Our target is the bacterial hydrogenase assembly chaperone HypC/HupF: MTKVMCLAVPVRVISKEGDAAETEIAGVRRLVSIALTPEVKVGDYVLLHTGYAIGIVDEAEAKETLKLLEEITNLSEAHR

And here is our starting design, a 68-residue minibinder: SREERIEAYEQILVEIAERFERRYDEVMDMLKKGEISPEEAYSLIQEALIRMYKQMRAVLRLILKELQ

Folding the sequences together gives this model.
Amino acid sequence: MTKVMCLAVPVRVISKEGDAAETEIAGVRRLVSIALTPEVKVGDYVLLHTGYAIGIVDEAEAKETLKLLEEITNLSEAHR
Amino acid sequence: SREERIEAYEQILVEIAERFERRYDEVMDMLKKGEISPEEAYSLIQEALIRMYKQMRAVLRLILKELQ
Repeated sequence: MTKVMCLAVPVRVISKEGDAAETEIAGVRRLVSIALTPEVKVGDYVLLHTGYAIGIVDEAEAKETLKLLEEITNLSEAHR
Repeated sequence: SREERIEAYEQILVEIAERFERRYDEVMDMLKKGEISPEEAYSLIQEALIRMYKQMRAVLRLILKELQ
């Protein structure tokens, strides 16, 4: 089974408190640790690994990546 | 065929993810052995994760092109 579905998808930080942050992708919210990236701010796009925010990525690039995934998903369903 | 090319690109995505996991394990092993500091381990994992993200983006663009 493919491992790739969730590994490098950026998620938006919508709130933070202490070492935790609430993130969002496609309307789904998840609580993650920002203990390793305390400089993260609300509105940032981050990459996650093992429940931790590891990297902050460029907002424009993140939005493009999310749009790529959305378009691929839509077109793959249409080709079925 | 298009289907074969898409399958090949999907396999490349799997390989990219596998390379990250191997690097992650390697870094964590170095940290456990005391060969690097926690700060160094974080930096190396961050580099690997960002590299995987950029590589996957490039492949996703190729998959999209095949579907259009």

Let's look at the site. The target offers a loop running from K3 to P10, strands carrying L47, H49, I54 and V57, and another loop bearing L36 and T37. It also presents a helical stretch, acidic at E61 and E64, then hydrophobic at L68, L69, I72 and L75. Our binder has two helices and meets this surface mostly with the second.

None of these binders has been made or tested, so every structure and binding effect here is a prediction. We compare each variant with the working design, meaning the best one so far.

## Variant 1: M56Y and L60V

Predicted binding after M56Y and L60V is far worse than that of the starting design. Beforehand, M56 grazes target A8, and L60 rests against target L69 and I72. Afterward, the binder cannot be placed reliably, and we cannot say which replacement is responsible.

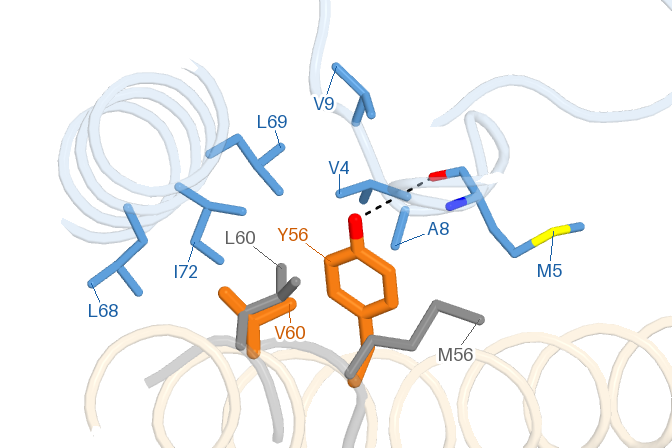
M56Y and L60V near target A8, L69 and I72, with old side chains gray, new ones orange and target residues blue. The close-ups each come from a single predicted structure, whose polar contacts are dashed; the text counts only contacts that most of the models share.

## Variant 2: R57G

Per the model, R57G moves binding downward. The arginine, on the second helix, forms salt bridges with target E61 and E64 and a hydrogen bond to T65. Glycine only brushes target L68. Contacts also shift elsewhere, but the lost charge pairing is the likeliest cause.

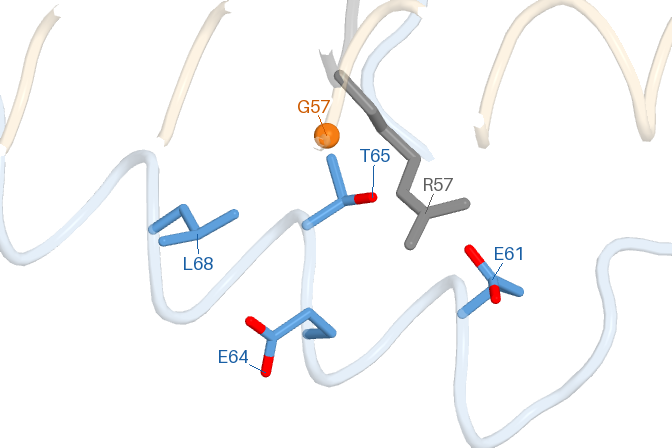
R57G beside target E61, E64, T65 and L68.

## Variant 3: F20H and L60Y

With F20H and L60Y, binding is expected to deteriorate. On the first helix, histidine gives up most of phenylalanine's contact with target H49. Tyrosine keeps leucine's partners, target L69 and I72, and reaches M5 too. Either replacement could account for the decline.

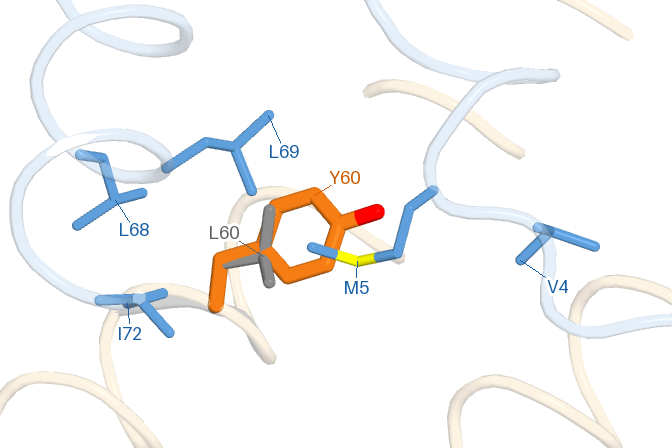
L60Y among target M5, L68, L69 and I72.

## Variant 4: M56A

Put simply, M56A is predicted to leave the binder sticking about as before. Methionine only skims target A8, and alanine has no lasting contact, so there seems to be little to lose.

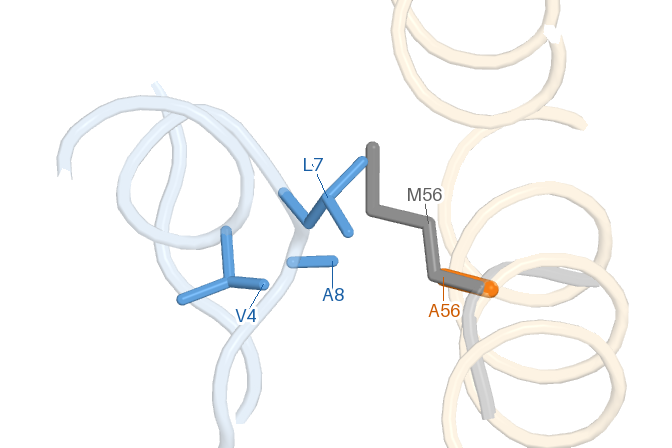
M56A near target V4, L7 and A8.

## Variant 5: R57Y

Modelled binding after R57Y is worse than that of the working design, still our starting sequence. Tyrosine lies against target T65 and L68, but the salt bridges to E61 and E64 are gone. Amid other contact shifts, a neutral ring looks like a poor substitute for a positive charge.

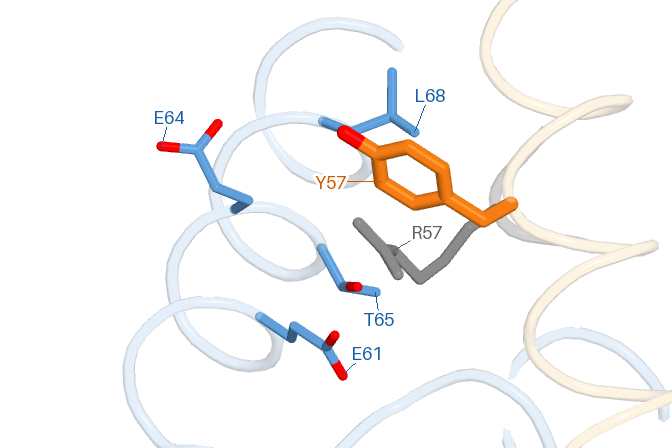
R57Y with target E61, E64, T65 and L68.

## Variant 6: Y53F

In the model, Y53F moves binding upward. The ring stays among target P10, L47, V57 and T65, trades contact with A8 for E61, and loses its hydrogen bond to T65. Why might that help? Perhaps, in this largely hydrophobic pocket, taking the hydroxyl out of water costs more than its bond repays. We carry Y53F forward.

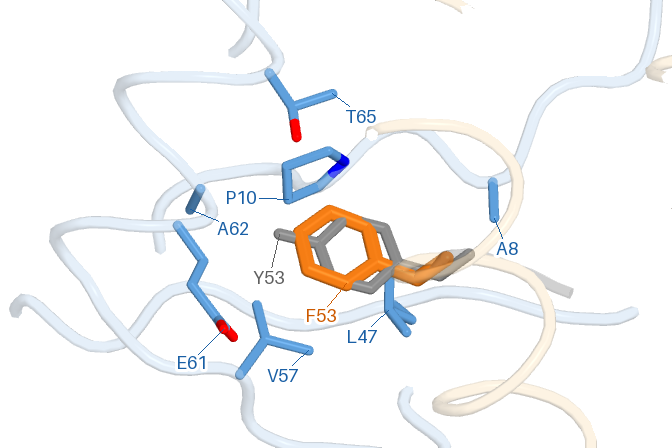
Y53F surrounded by target P10, L47, V57, E61 and T65.

## Variant 7: L49E

For the L49E variant, predicted binding weakens. Leucine, on the second helix, sits against target L47 and I54, and so does glutamate. The partners are the same, but we are probably paying to bury a charge against hydrocarbon.

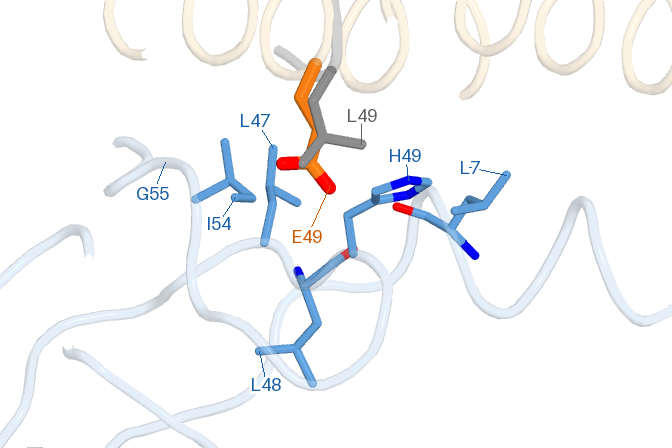
L49E facing target L47 and I54.

## Variant 8: L49F

Simply put, L49F is expected to make the binder hold far less tightly. The ring keeps target L47 and I54 and adds L7 and L48. Meanwhile, binder Q46 stops nestling against target I54, and binder R57 against target T65. The extra bulk may be prying the surfaces out of register.

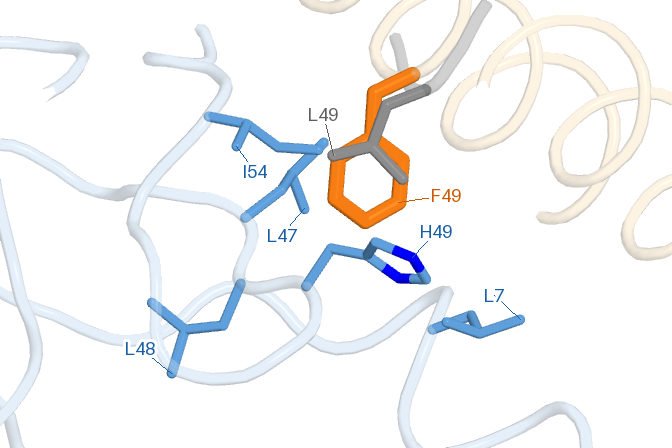
L49F among target L7, L47, L48 and I54.

## Variant 9: Y24F

Computed binding after Y24F is on par with that of the working design. Either ring leans from the first helix onto target H49, suggesting that the hydroxyl contributes little. We keep Y24.

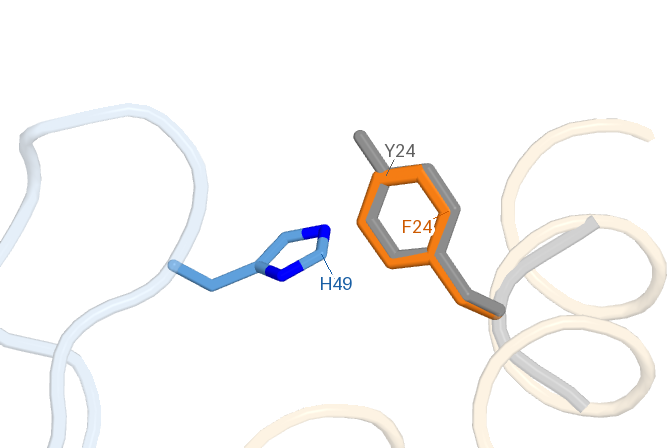
Y24F next to target H49.

## Variant 10: R57F

According to the model, R57F sends binding sharply downward. Arginine pairs with target E61 and E64, which phenylalanine has no charge to do. That fits the earlier replacements here, although this variant gives us no trustworthy complex to inspect.

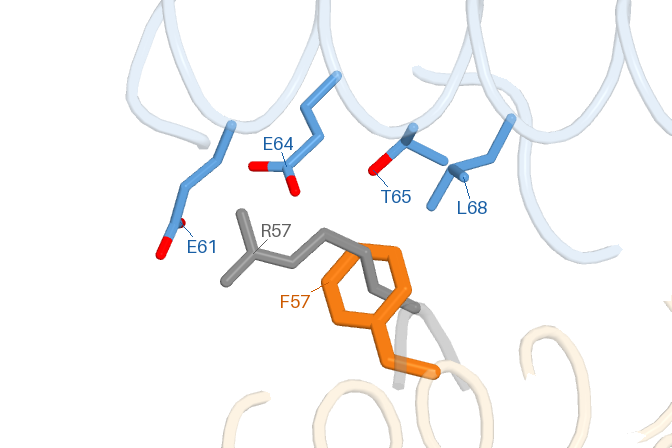
R57F near target E61, E64, T65 and L68.

## Variant 11: L67S

With L67S, we expect binding to deteriorate. Near the binder's C-terminus, leucine covers target I72 and L75, whereas serine scarcely reaches L75. A small polar side chain presumably leaves that hydrophobic patch exposed.

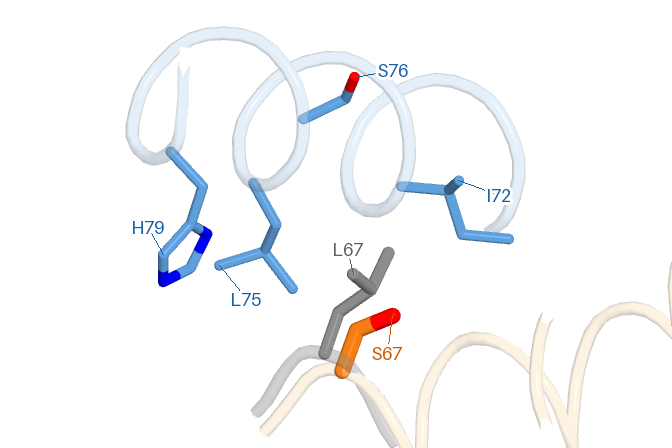
L67S alongside target I72, L75, S76 and H79.

## Variant 12: Q46M and R57N

In short, Q46M with R57N gives a much looser predicted grip. Methionine cannot reproduce glutamine's hydrogen bond to the backbone of target I54, and asparagine cannot make arginine's salt bridges. Both may matter, but no dependable arrangement of the complex emerges, and we cannot separate them.

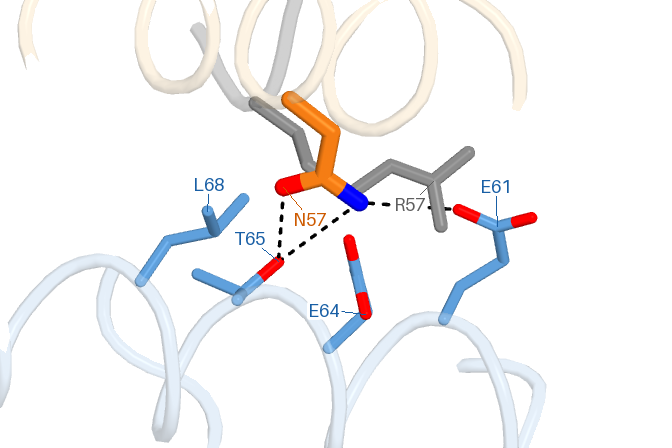
R57N beside target E61, E64, T65 and L68.

## Variant 13: F20T and R57H

Predicted binding after F20T and R57H falls far below that of the working design. Threonine loses phenylalanine's contact with target H49. Histidine touches target E64, T65 and L68 and hydrogen-bonds to T65, but it is usually neutral and forms no salt bridge here. The two losses may add up.

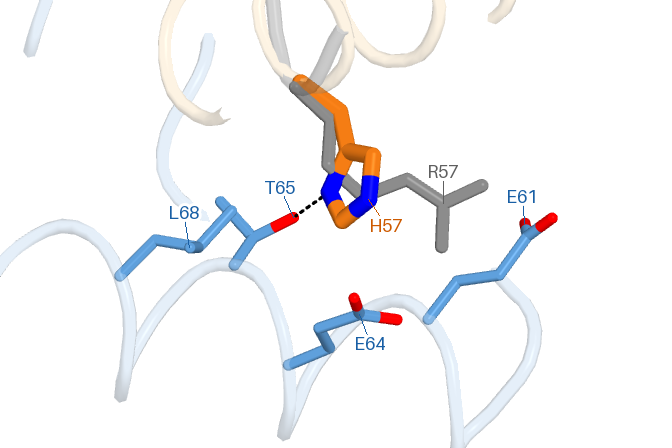
R57H facing target E61, E64, T65 and L68.

## Variant 14: Y24F and L60V

Per the model, Y24F with L60V moves binding steeply downward. No reliable placement survives. Since Y24F alone changes little, suspicion falls on L60V, which also appears in our first variant. Leucine spans target L68, L69 and I72; valine is shorter and less comfortable in a helix.

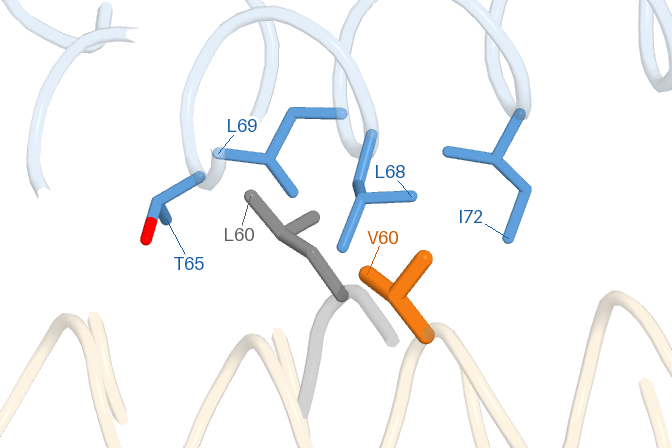
L60V near target L68, L69 and I72.

## Variant 15: Y42L and K54R

For the variant with Y42L and K54R, predicted binding improves. Leucine keeps contact with target L36 but gives up T37, I54 and tyrosine's hydrogen bonds to the target backbone. Arginine forms a salt bridge with target E61, which lysine hardly reaches. That bridge is a plausible benefit, but neither replacement is tried alone. Both join the working design.

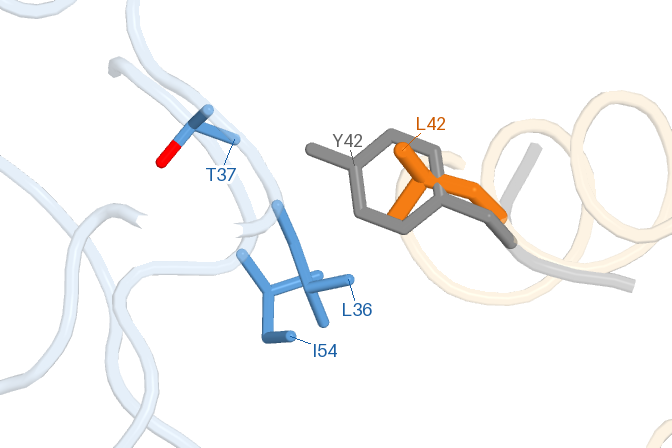
Y42L with target L36, T37 and I54.

## Variant 16: M56D

Put simply, M56D makes the modelled binder stick more tightly. Where methionine merely brushes target A8, aspartate hydrogen-bonds to its backbone and rests against target L7. Binder L13, A17 and F53 also gain contacts with target L7, C6 and A62, respectively.

Remember that alanine here makes little difference, so shrinking the side chain is an unlikely explanation. A short hydrogen-bond acceptor may instead steady the target loop against the binder. We carry M56D forward.

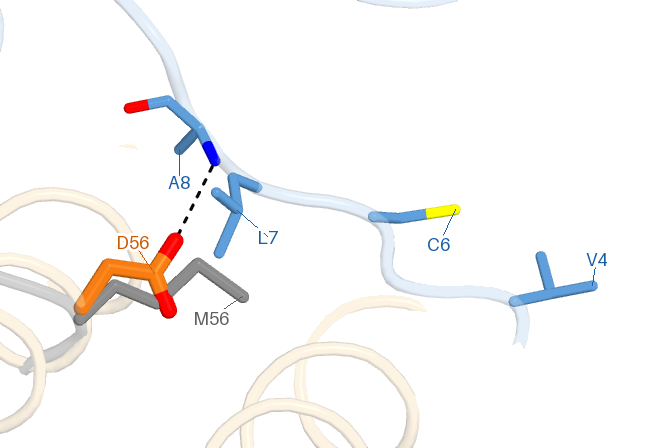
M56D beside target V4, C6, L7 and A8.

## Variant 17: R57Y and L67R

Computed binding after R57Y and L67R is far worse than that of the working design. Tyrosine forfeits the salt bridges to target E61 and E64, and binder R61 loses its own bridge to E64. R67 exchanges hydrophobic contact with target I72 and L75 for a hydrogen bond to S76. The hold on both ends of the target's helical stretch probably suffers.

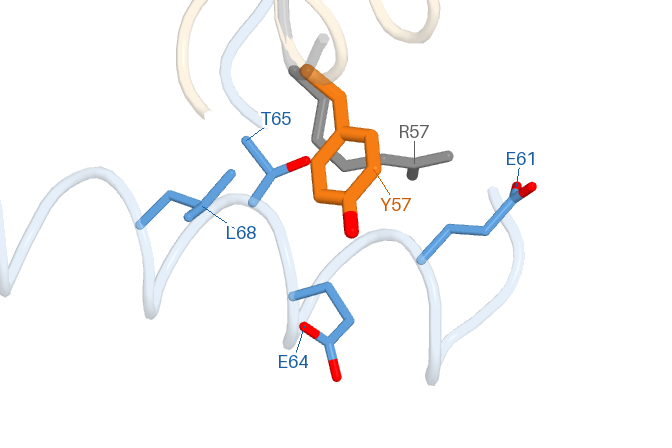
R57Y alongside target E61, E64, T65 and L68.

## Variant 18: Q11G

In the model, Q11G moves binding neither up nor down to speak of. Neither residue at this first-helix position makes sustained contact with the target. We keep Q11.

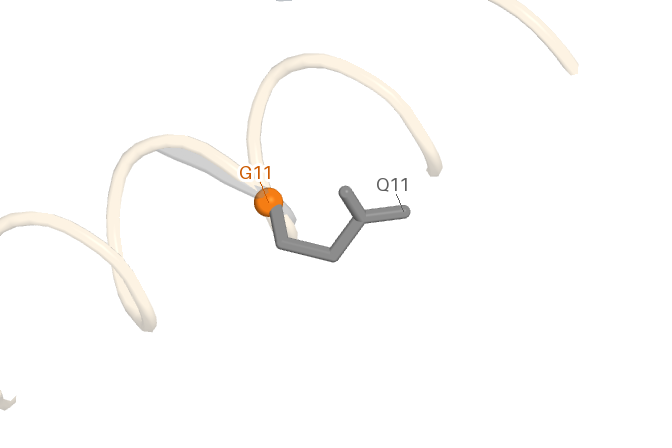
Q11G, with no target residue close enough to draw.

## Variant 19: L64V

For the L64V variant, binding is expected to persist about unchanged. Valine keeps target L68 and I72 and loses E71, so that last contact seems dispensable. We keep L64.

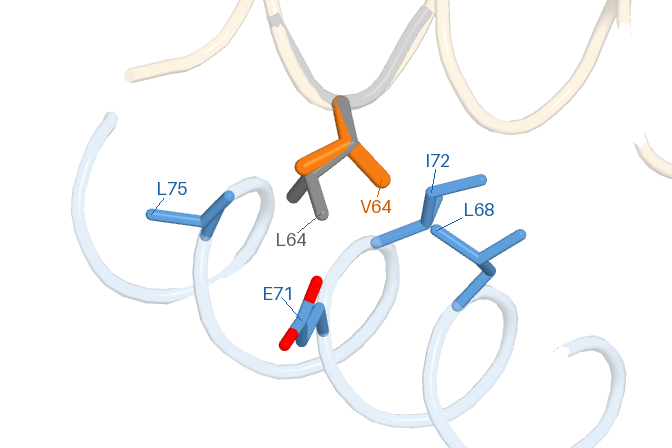
L64V among target L68, E71, I72 and L75.

## What this target wants

The best design is variant 16, which carries Y42L, Y53F, K54R and M56D and is predicted to bind far better than the start: SREERIEAYEQILVEIAERFERRYDEVMDMLKKGEISPEEALSLIQEALIRMFRQDRAVLRLILKELQ

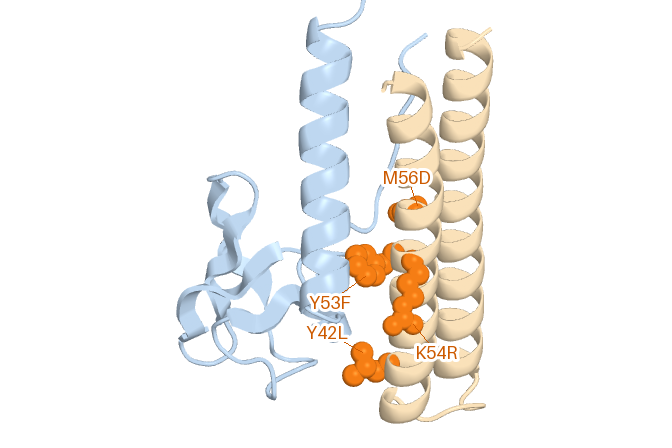
The final complex, with the target pale blue, the binder pale orange and side chains that differ from the start as orange spheres.

So what do the predictions favor? First, they favor a well-fitted hydrophobic face on the binder's second helix. L49 and F53 cover the target's strands, while L60 and L67 follow its hydrophobic helical surface. Position 64 accepts leucine or valine. On the first helix, the best design keeps aromatic rings at 20 and 24 against target H49.

Second, they favor polar groups with definite partners: R57 facing target E61 and E64, and D56 bonding to the backbone of target A8. R54 is favored together with L42. Binder Q46 and R61 also make polar contacts, though their separate worth is untested.

Finally, the predictions tell us to avoid glutamate or a bulky ring at 49, a hydroxyl on the ring at 53, serine at 67 and probably valine at 60. Most consistently, they favor keeping arginine at 57: every variant that takes it away from the target's acidic pair is predicted to bind less well.